Designing a minibinder for a flavodoxin-like domain protein

The target, a flavodoxin-like domain-containing protein from Bacillota: MKIAIVFSSNTGNTEYLAQGIKEVVRKNDLVYFGKFQEGIDADLYFVGSWTDKGCCSEEIKSLLSSLKNKKIAYFQTAGFGGSQAYFKRLLDTVMKLIDSSNEFLGSYFCQGRMPDSVKNRYLMMLEKNPNDERILASLDNFEKAKSHPDFDDLKRIKEWAHSMIDTL

The starting binder, with 67 residues in three helices: QELGLDDEDSEKFEAIMGLYEDAMFDLAENGDEDGMSKLFNRFFDLLEKYGDDPDKLREALEELIAQ

Modelled complex:
């Protein structure tokens, strides 16, 4: 079985999860690990992305549109967490990009940390809009995201990756 | 209490908040202060206009984010 792990990572969150998946895949089965490039030839694709405008990144859109008659296990990180409804909405958008010739095996979503520059910009907004509840909620989410992906997220994605391979 | 009529709408609003928050995070990460102000203010307007219709709110937000 030829397995590829292909991902797009902005701040390292998605790459951290991809490294965990790599530990699950047998060395002799792994034919690719890295960013999207043309010419990858595998039977099963672990495809991972960060969240870009309610969807996966542009390079992952390109990858997904190119896949035909393959097995796909999808994973994604998002800055906003704690909502399975939000993760499902993100998945629904990505599923529209996956040709029906492919076998979708499953998905995994978790929250991912953001750089301090994001917090600093929200603090600047708060100075202009003191005590604004929406900005305070954004700052609260930023703090919750700091620990993610954590060891539990890594453990869960490894278990998920095992289950994806076992469906073969 | 049997007033679970808001559960489906509550989930829809959670998804909408996630879309908004991640779009704001992207703008902040890219240093787009003008884009942040614009999205912040326009999302507030959408909430006032479509607060009773989460499906319309989501559609309007997704169009705004896609710009």
């Amino acid at each position: 079985m030829k397995i590829a792990i292909v991902f797009s990572s902005n701040t390292g969150n998605t790459e951290y999860l991809a490294q965990g998946i790599k530990e699950v895949v047998r060395k002799n089965d792994l034919v690719y690990f890295g960013k999207f490039q043309e010419g990858i030839d595998a039977d099963l694709y672990f495809v991972g992305s960060w969240t870009d405008k309610g969807c996966c990144s542009e390079e992952i859109k390109s990858l997904l549109s190119s896949l035909k008659n393959k097995k796909i296990a999808y994973f994604q990180t998002a800055g906003f967490g704690g909502s399975q409804a939000y993760f499902k909405r993100l998945l629904d958008t990505v599923m529209k990009l996956i040709d029906s010739s492919n076998e979708f095996l499953g998905s995994y979503f978790c929250q991912g940390r953001m750089p301090d520059s994001v917090k600093n910009r929200y603090l600047m907004m708060l100075e202009k809009n003191p005590n604004d509840e929406r900005i305070l909620a954004s700052l609260d989410n930023f703090e919750k995201a700091k620990s993610h992906p954590d060891f539990d997220d890594l453990k869960r994605i490894k278990e998920w990756a095992h289950s994806m391979i076992d469906t073969l | 209490q049997e007033l679970g009529l808001d559960d489906e709408d509550s989930e829809k609003f959670e998804a909408i908040m996630g879309l908004y928050e991640d779009a704001m995070f992207d703008l902040a990460e890219n240093g787009d202060e003008d884009g942040m102000s614009k999205l912040f203010n326009r999302f507030f307007d959408l909430l006032e206009k479509y607060g009773d219709d989460p499906d319309k709110l989501r559609e309007a937000l997704e169009e705004l984010i896609a710009q």

The site includes the target's loops around Thr51, Gly79 and Pro115, and its helices bearing Tyr86, Arg89, Arg121, Met125 and Arg134. Binder helix 1 supplies most of the contacts, with help from helices 2 and 3. Every structure and outcome here is computed, not measured. Each step makes substitutions in the best design so far.

Step 1. Q: The binder's loop residue Gly31 grazes target Arg121, while Phe40 in helix 2 lies against target Met125, Asp132, Arg134 and Ile135. Is the Gly31→Tyr, Phe40→Trp variant a stronger binder or a weaker one?
A: A much weaker one, by prediction, with no reliable placement on the target. Either larger side chain could crowd the interface.

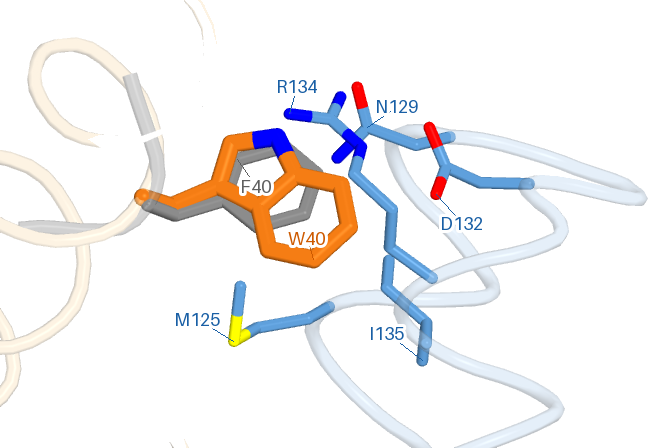
Phe40→Trp overlaid on the earlier pose, with the old side chain gray, the new one orange, and target residues including Met125, Arg134 and Ile135 blue. The close-ups each come from a single predicted structure, whose polar contacts are dashed; the text follows the consensus of the predictions, so the two can differ.

Step 2. Q: Leu19 in binder helix 1 rests against target Tyr86. After Leu19→Ala, does the binder attach better?
A: No, it is predicted to attach far less well, and no convincing complex forms. Alanine is probably too short to cover the tyrosine ring as leucine does.

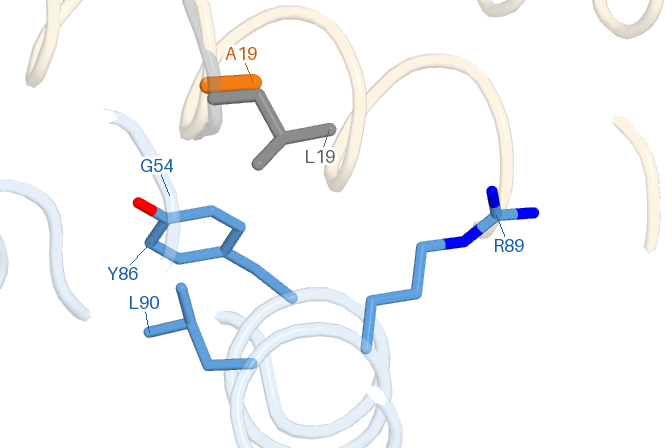
Leu19→Ala with target Gly54, Tyr86, Arg89 and Leu90.

Step 3. Q: Phe25 in binder helix 1 nestles among target Gly79, Met114, Tyr122 and Asn141. Would Phe25→Trp mature affinity?
A: No, predicted affinity erodes sharply, and the binder's position becomes uncertain. A space that suits a phenyl ring may be too tight for an indole.

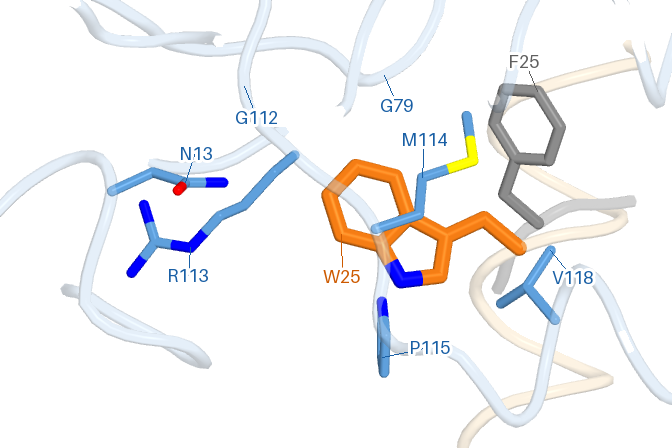
Phe25→Trp near target Gly79, Met114, Pro115 and Val118.

Step 4. Q: Glu14 in binder helix 1 hydrogen-bonds to target Ser83, and Arg58 in helix 3 touches the like-charged target Arg89. True or false: Glu14→Asp with Arg58→Glu leaves binding about equal?
A: False; modelled binding is worse. Glu58 forms a salt bridge with target Arg89, but Asp14 only brushes target Ser83, Ala85 and Tyr86. Among other shifts, binder Ala28 loses its backbone hydrogen bond to target Arg121. The lost bonds may outweigh the new charge pair.

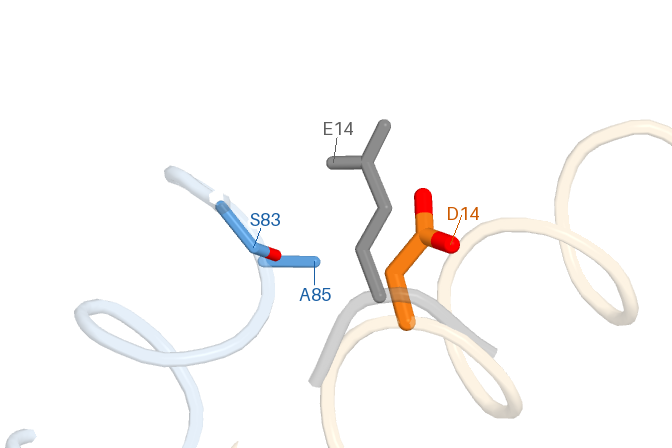
Glu14→Asp with target Ser83 and Ala85.

Step 5. Q: Ala28 in binder helix 1 sits against target Val118 and Arg121, its backbone hydrogen-bonded to the latter, and Phe44 in helix 2 meets target Arg134. Does Ala28→Trp with Phe44→Glu raise, lower or preserve binding?
A: It greatly lowers predicted binding, leaving no dependable complex. Tryptophan may not fit, or glutamate may be a poor replacement for aromatic packing.

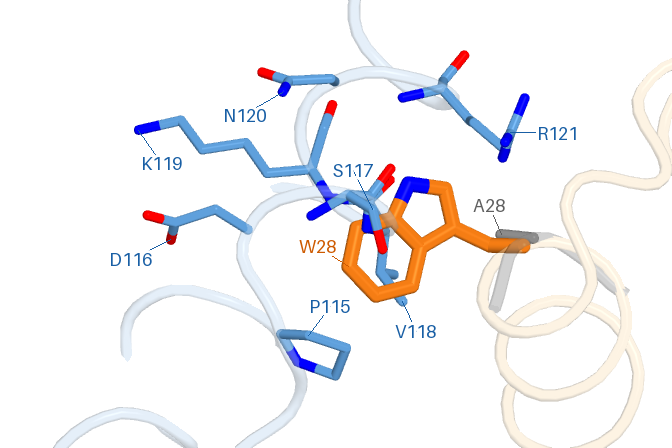
Ala28→Trp overlaid on the earlier pose, near target Ser117, Val118 and Arg121.

Step 6. Q: Glu29 in binder helix 1 hydrogen-bonds to target Asn10 and touches target Pro115, while Ser37 in helix 2 makes no lasting contact. How does Glu29→Met with Ser37→Ala alter recognition?
A: Predicted recognition improves, and both substitutions are carried forward. Met29 lies against target Pro115 and Val118, a nonpolar patch that plausibly suits it better than a charged group. Ala37 stays off the interface but could stabilize its helix, so neither earns sole credit.

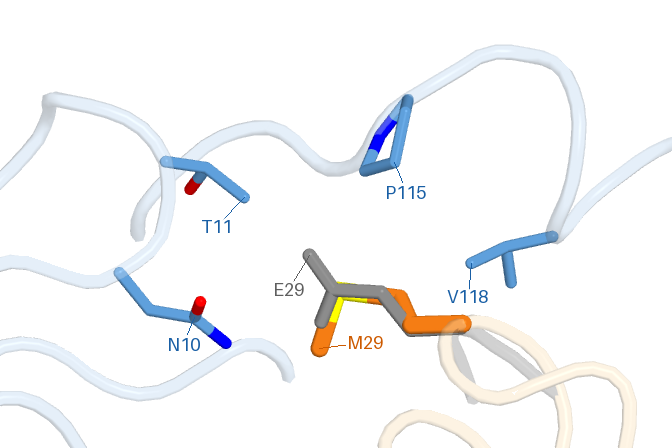
Glu29→Met with target Asn10, Thr11, Pro115 and Val118.

Step 7. Q: Binder Met29 covers target Pro115 and Val118, and Glu33 in helix 2 forms a salt bridge with target Arg121. Which describes the Met29→Ala, Glu33→Lys variant: stronger or weaker?
A: Far weaker in the prediction, which settles on no clear pose. Lost nonpolar contact and a positive charge facing the arginine could both contribute.

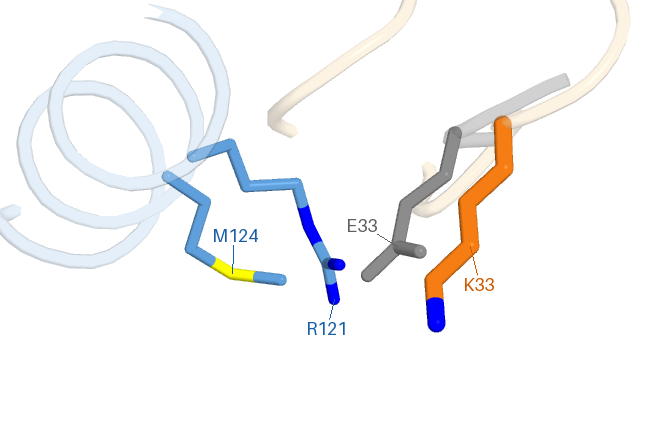
Glu33→Lys overlaid on the earlier pose, with target Arg121 and Met124.

Step 8. Q: Asp22 in binder helix 1 touches target Thr51 and Ala78, and hydrogen-bonds to the target's Tyr86 and Gly79–Phe80 backbone. Binder Phe40 lies on the patch around target Met125, with a backbone hydrogen bond to target Arg134. After Asp22→Met and Phe40→Trp, does the binder attach better?
A: No, computed attachment is far poorer, with no trustworthy pose. Methionine cannot reproduce aspartate's hydrogen bonds, though Trp40, also present in step 1, may share the blame.

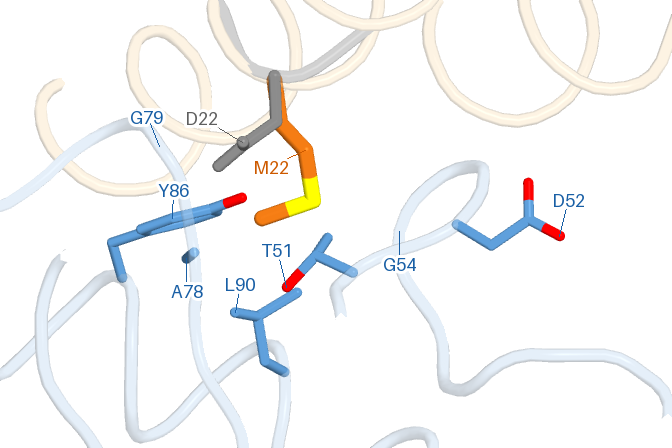
Asp22→Met overlaid on the earlier pose, near target Thr51, Ala78, Gly79 and Tyr86.

Step 9. Q: Binder Ala28 adjoins target Val118 and Arg121, and binder Glu33 pairs with that arginine. Would Ala28→Val with Glu33→Asp count as affinity maturation?
A: No, expected affinity falls steeply, and the binder cannot be placed reliably. Branched valine may crowd the contact or strain the helix, or aspartate may reach the arginine less easily.

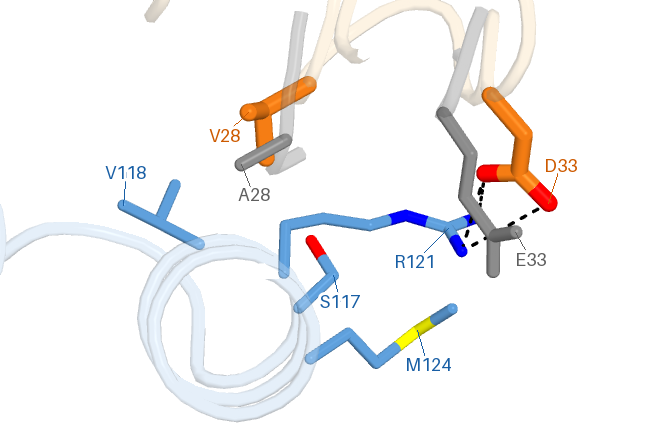
Ala28→Val and Glu33→Asp with target Ser117, Val118, Arg121 and Met124.

Step 10. Q: Glu62 in binder helix 3 makes a salt bridge with target Arg89. The claim is that Glu62→Asp leaves binding about the same. True or false?
A: False; the variant is predicted to bind far worse. Asp62 keeps the salt bridge, so the contacts do not explain the loss.

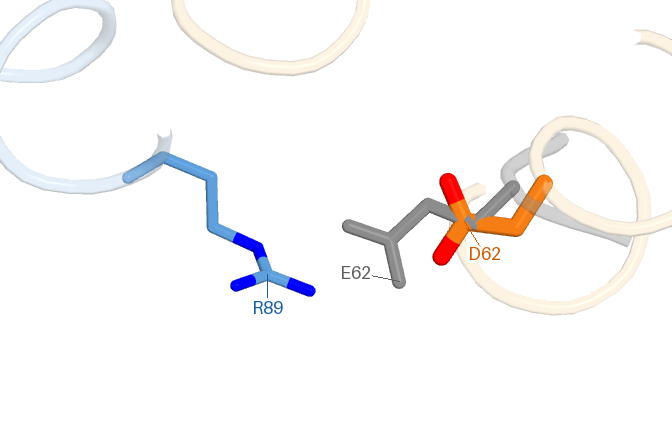
Glu62→Asp with target Arg89.

Step 11. Q: Consider Ala28→Gly, where the binder meets target Val118 and Arg121, together with Glu62→Asp, where it pairs with target Arg89. Does this raise, lower or preserve binding?
A: It lowers modelled binding greatly. Gly28 trades alanine's contacts for a backbone hydrogen bond to target Ser117, and Asp62 retains its bridge. Glu62→Asp was already very costly alone, so glycine's own effect is unclear.

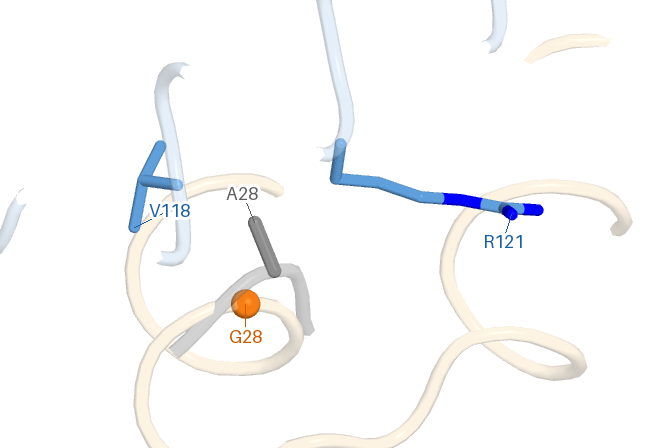
Ala28→Gly with target Val118 and Arg121.

Step 12. Q: Met36 in binder helix 2 lies across target Arg121, Tyr122 and Met125. How does Met36→Val change recognition?
A: Computed recognition becomes much worse. Val36 keeps target Arg121 and Met125 but misses Tyr122, and neighbouring packing shifts. A short, branched side chain probably fills this space less well and is less suited to a helix.

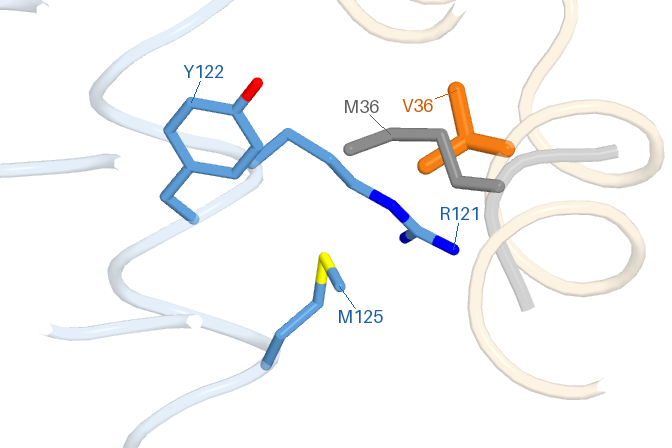
Met36→Val with target Arg121, Tyr122 and Met125.

Step 13. Q: Ala15 in binder helix 1 touches target Arg89. Does Ala15→Ile give a stronger binder or a weaker one?
A: A stronger one, as modelled, and it becomes the best design so far. Ile15 reaches target Ala85 as well as Arg89, and binder Met17 now meets target Phe80. The added nonpolar contact likely outweighs some packing lost by binder Asp22 and Phe25.

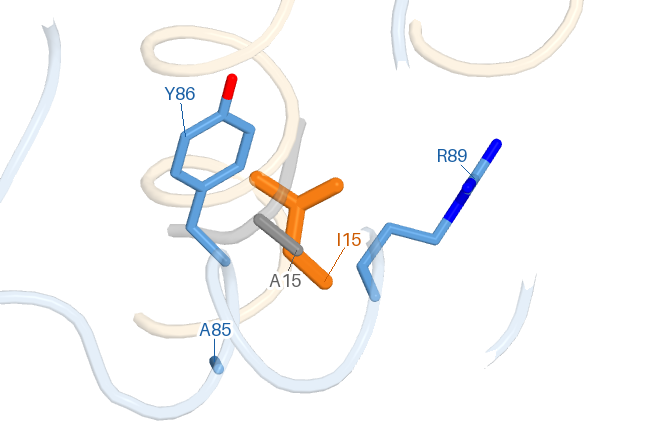
Ala15→Ile with target Ala85, Tyr86 and Arg89.

Step 14. Q: Binder Glu33 still pairs with target Arg121. After Glu33→Asp alone, does the binder attach better?
A: No, predicted attachment is about as before, so Glu33 stays. Asp33 keeps the salt bridge, suggesting that either acid serves. This points to Val28 as the problem in step 9, although that design lacked Ile15.

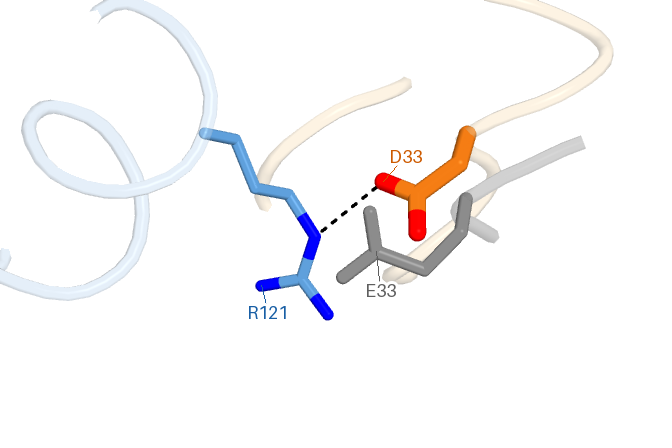
Glu33→Asp with target Arg121.

Step 15. Q: Glu21 in binder helix 1 touches target Phe80 and Ser138 and hydrogen-bonds to target Tyr122 and Ser138. Is Glu21→Phe an affinity-maturing substitution?
A: No, it erodes predicted affinity. Phe21 contacts target Phe80, Ala137, Ser138 and Asn141 without those hydrogen bonds. Target Phe80 also loses its contact with binder Met17 and its backbone bond to binder Asp22, so the rigid ring may disturb its neighbours.

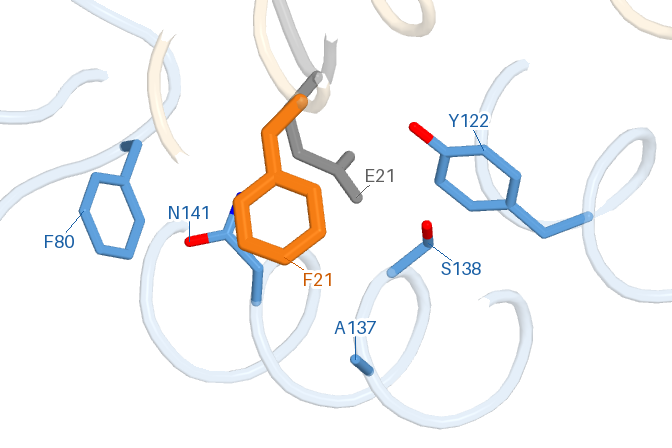
Glu21→Phe with target Phe80, Tyr122, Ala137, Ser138 and Asn141.

Step 16. Q: Binder Asp22 hydrogen-bonds to target Gly79, Phe80 and Tyr86, and binder Glu33 bridges to target Arg121. True or false: the Asp22→Met, Glu33→Gln variant binds about as well as the best design so far?
A: False; predicted binding is far worse, with no credible pose. As in step 8, losing aspartate's hydrogen bonds is a likely cause, but removing the charge at binder position 33 may also matter.

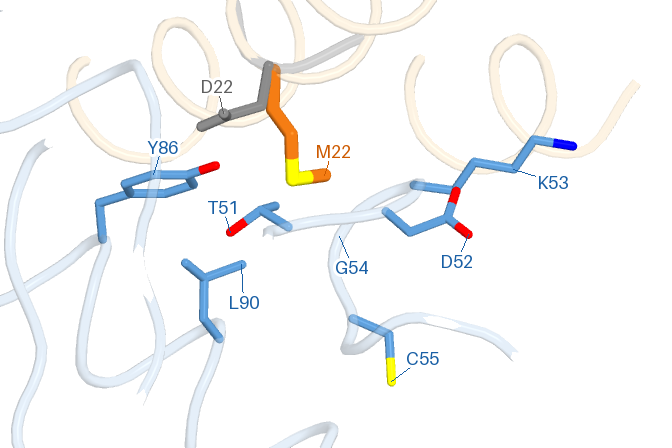
Asp22→Met overlaid on the earlier pose, near target Thr51, Asp52, Gly54 and Tyr86.

Step 17. Q: Consider Glu21→Met, where the binder's glutamate contacts target Phe80, Tyr122 and Ser138. Does it raise, lower or preserve binding?
A: It roughly preserves computed binding, and Glu21 stays. Met21 touches the same target residues as Phe21 did, without costing its neighbours their contacts. Flexible packing can apparently stand in for glutamate's hydrogen bonds.

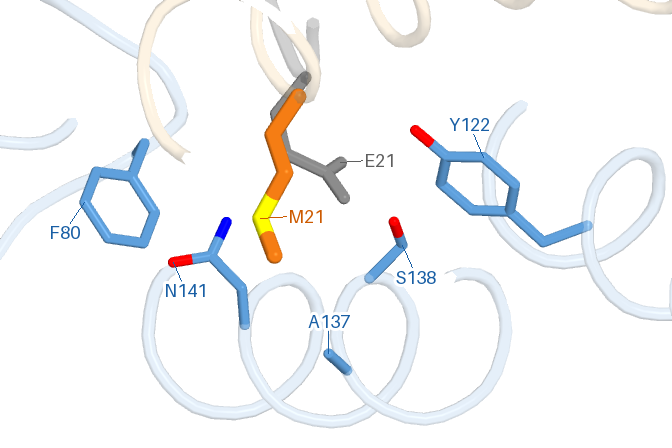
Glu21→Met with target Phe80, Tyr122, Ala137, Ser138 and Asn141.

The best design overall carries Ala15→Ile, Glu29→Met and Ser37→Ala. It is predicted to bind far better than the start, with a confidently modelled interface. Its sequence is: QELGLDDEDSEKFEIIMGLYEDAMFDLAMNGDEDGMAKLFNRFFDLLEKYGDDPDKLREALEELIAQ

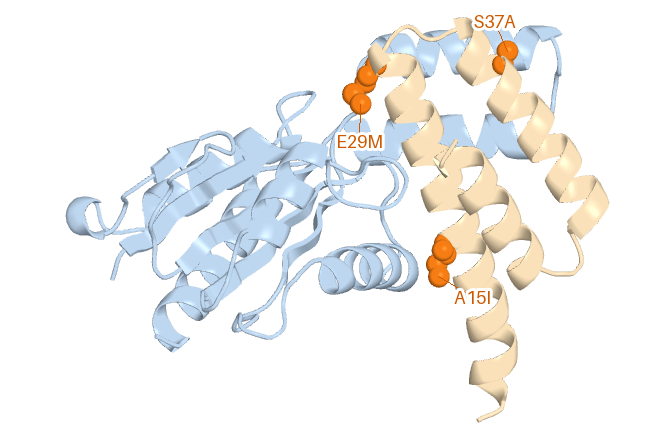
The final complex, with the target pale blue, the binder pale orange, and side chains that differ from the start as orange spheres.

On binder helix 1, the predictions favor isoleucine at 15 and leucine at 19 against target Ala85, Tyr86 and Arg89, and phenylalanine at 25 beside target Gly79 and Met114. Paired substitutions suggest, less firmly, aspartate at 22 to bond with the target's Gly79–Phe80 backbone, alanine at 28 against target Val118, and methionine at 29 by target Pro115, accompanied by alanine at 37. Binder position 21 accepts glutamate or methionine.

On the other helices, they favor an acid at 33 and methionine at 36 facing target Arg121, probably phenylalanine at 40 and 44 near target Arg134, and glutamate rather than aspartate at 62 opposite target Arg89. They disfavor shortening the binder's side chains at 19 or 36, phenylalanine at 21, tryptophan at 25 and, on paired evidence only, extra bulk at 28 or 40.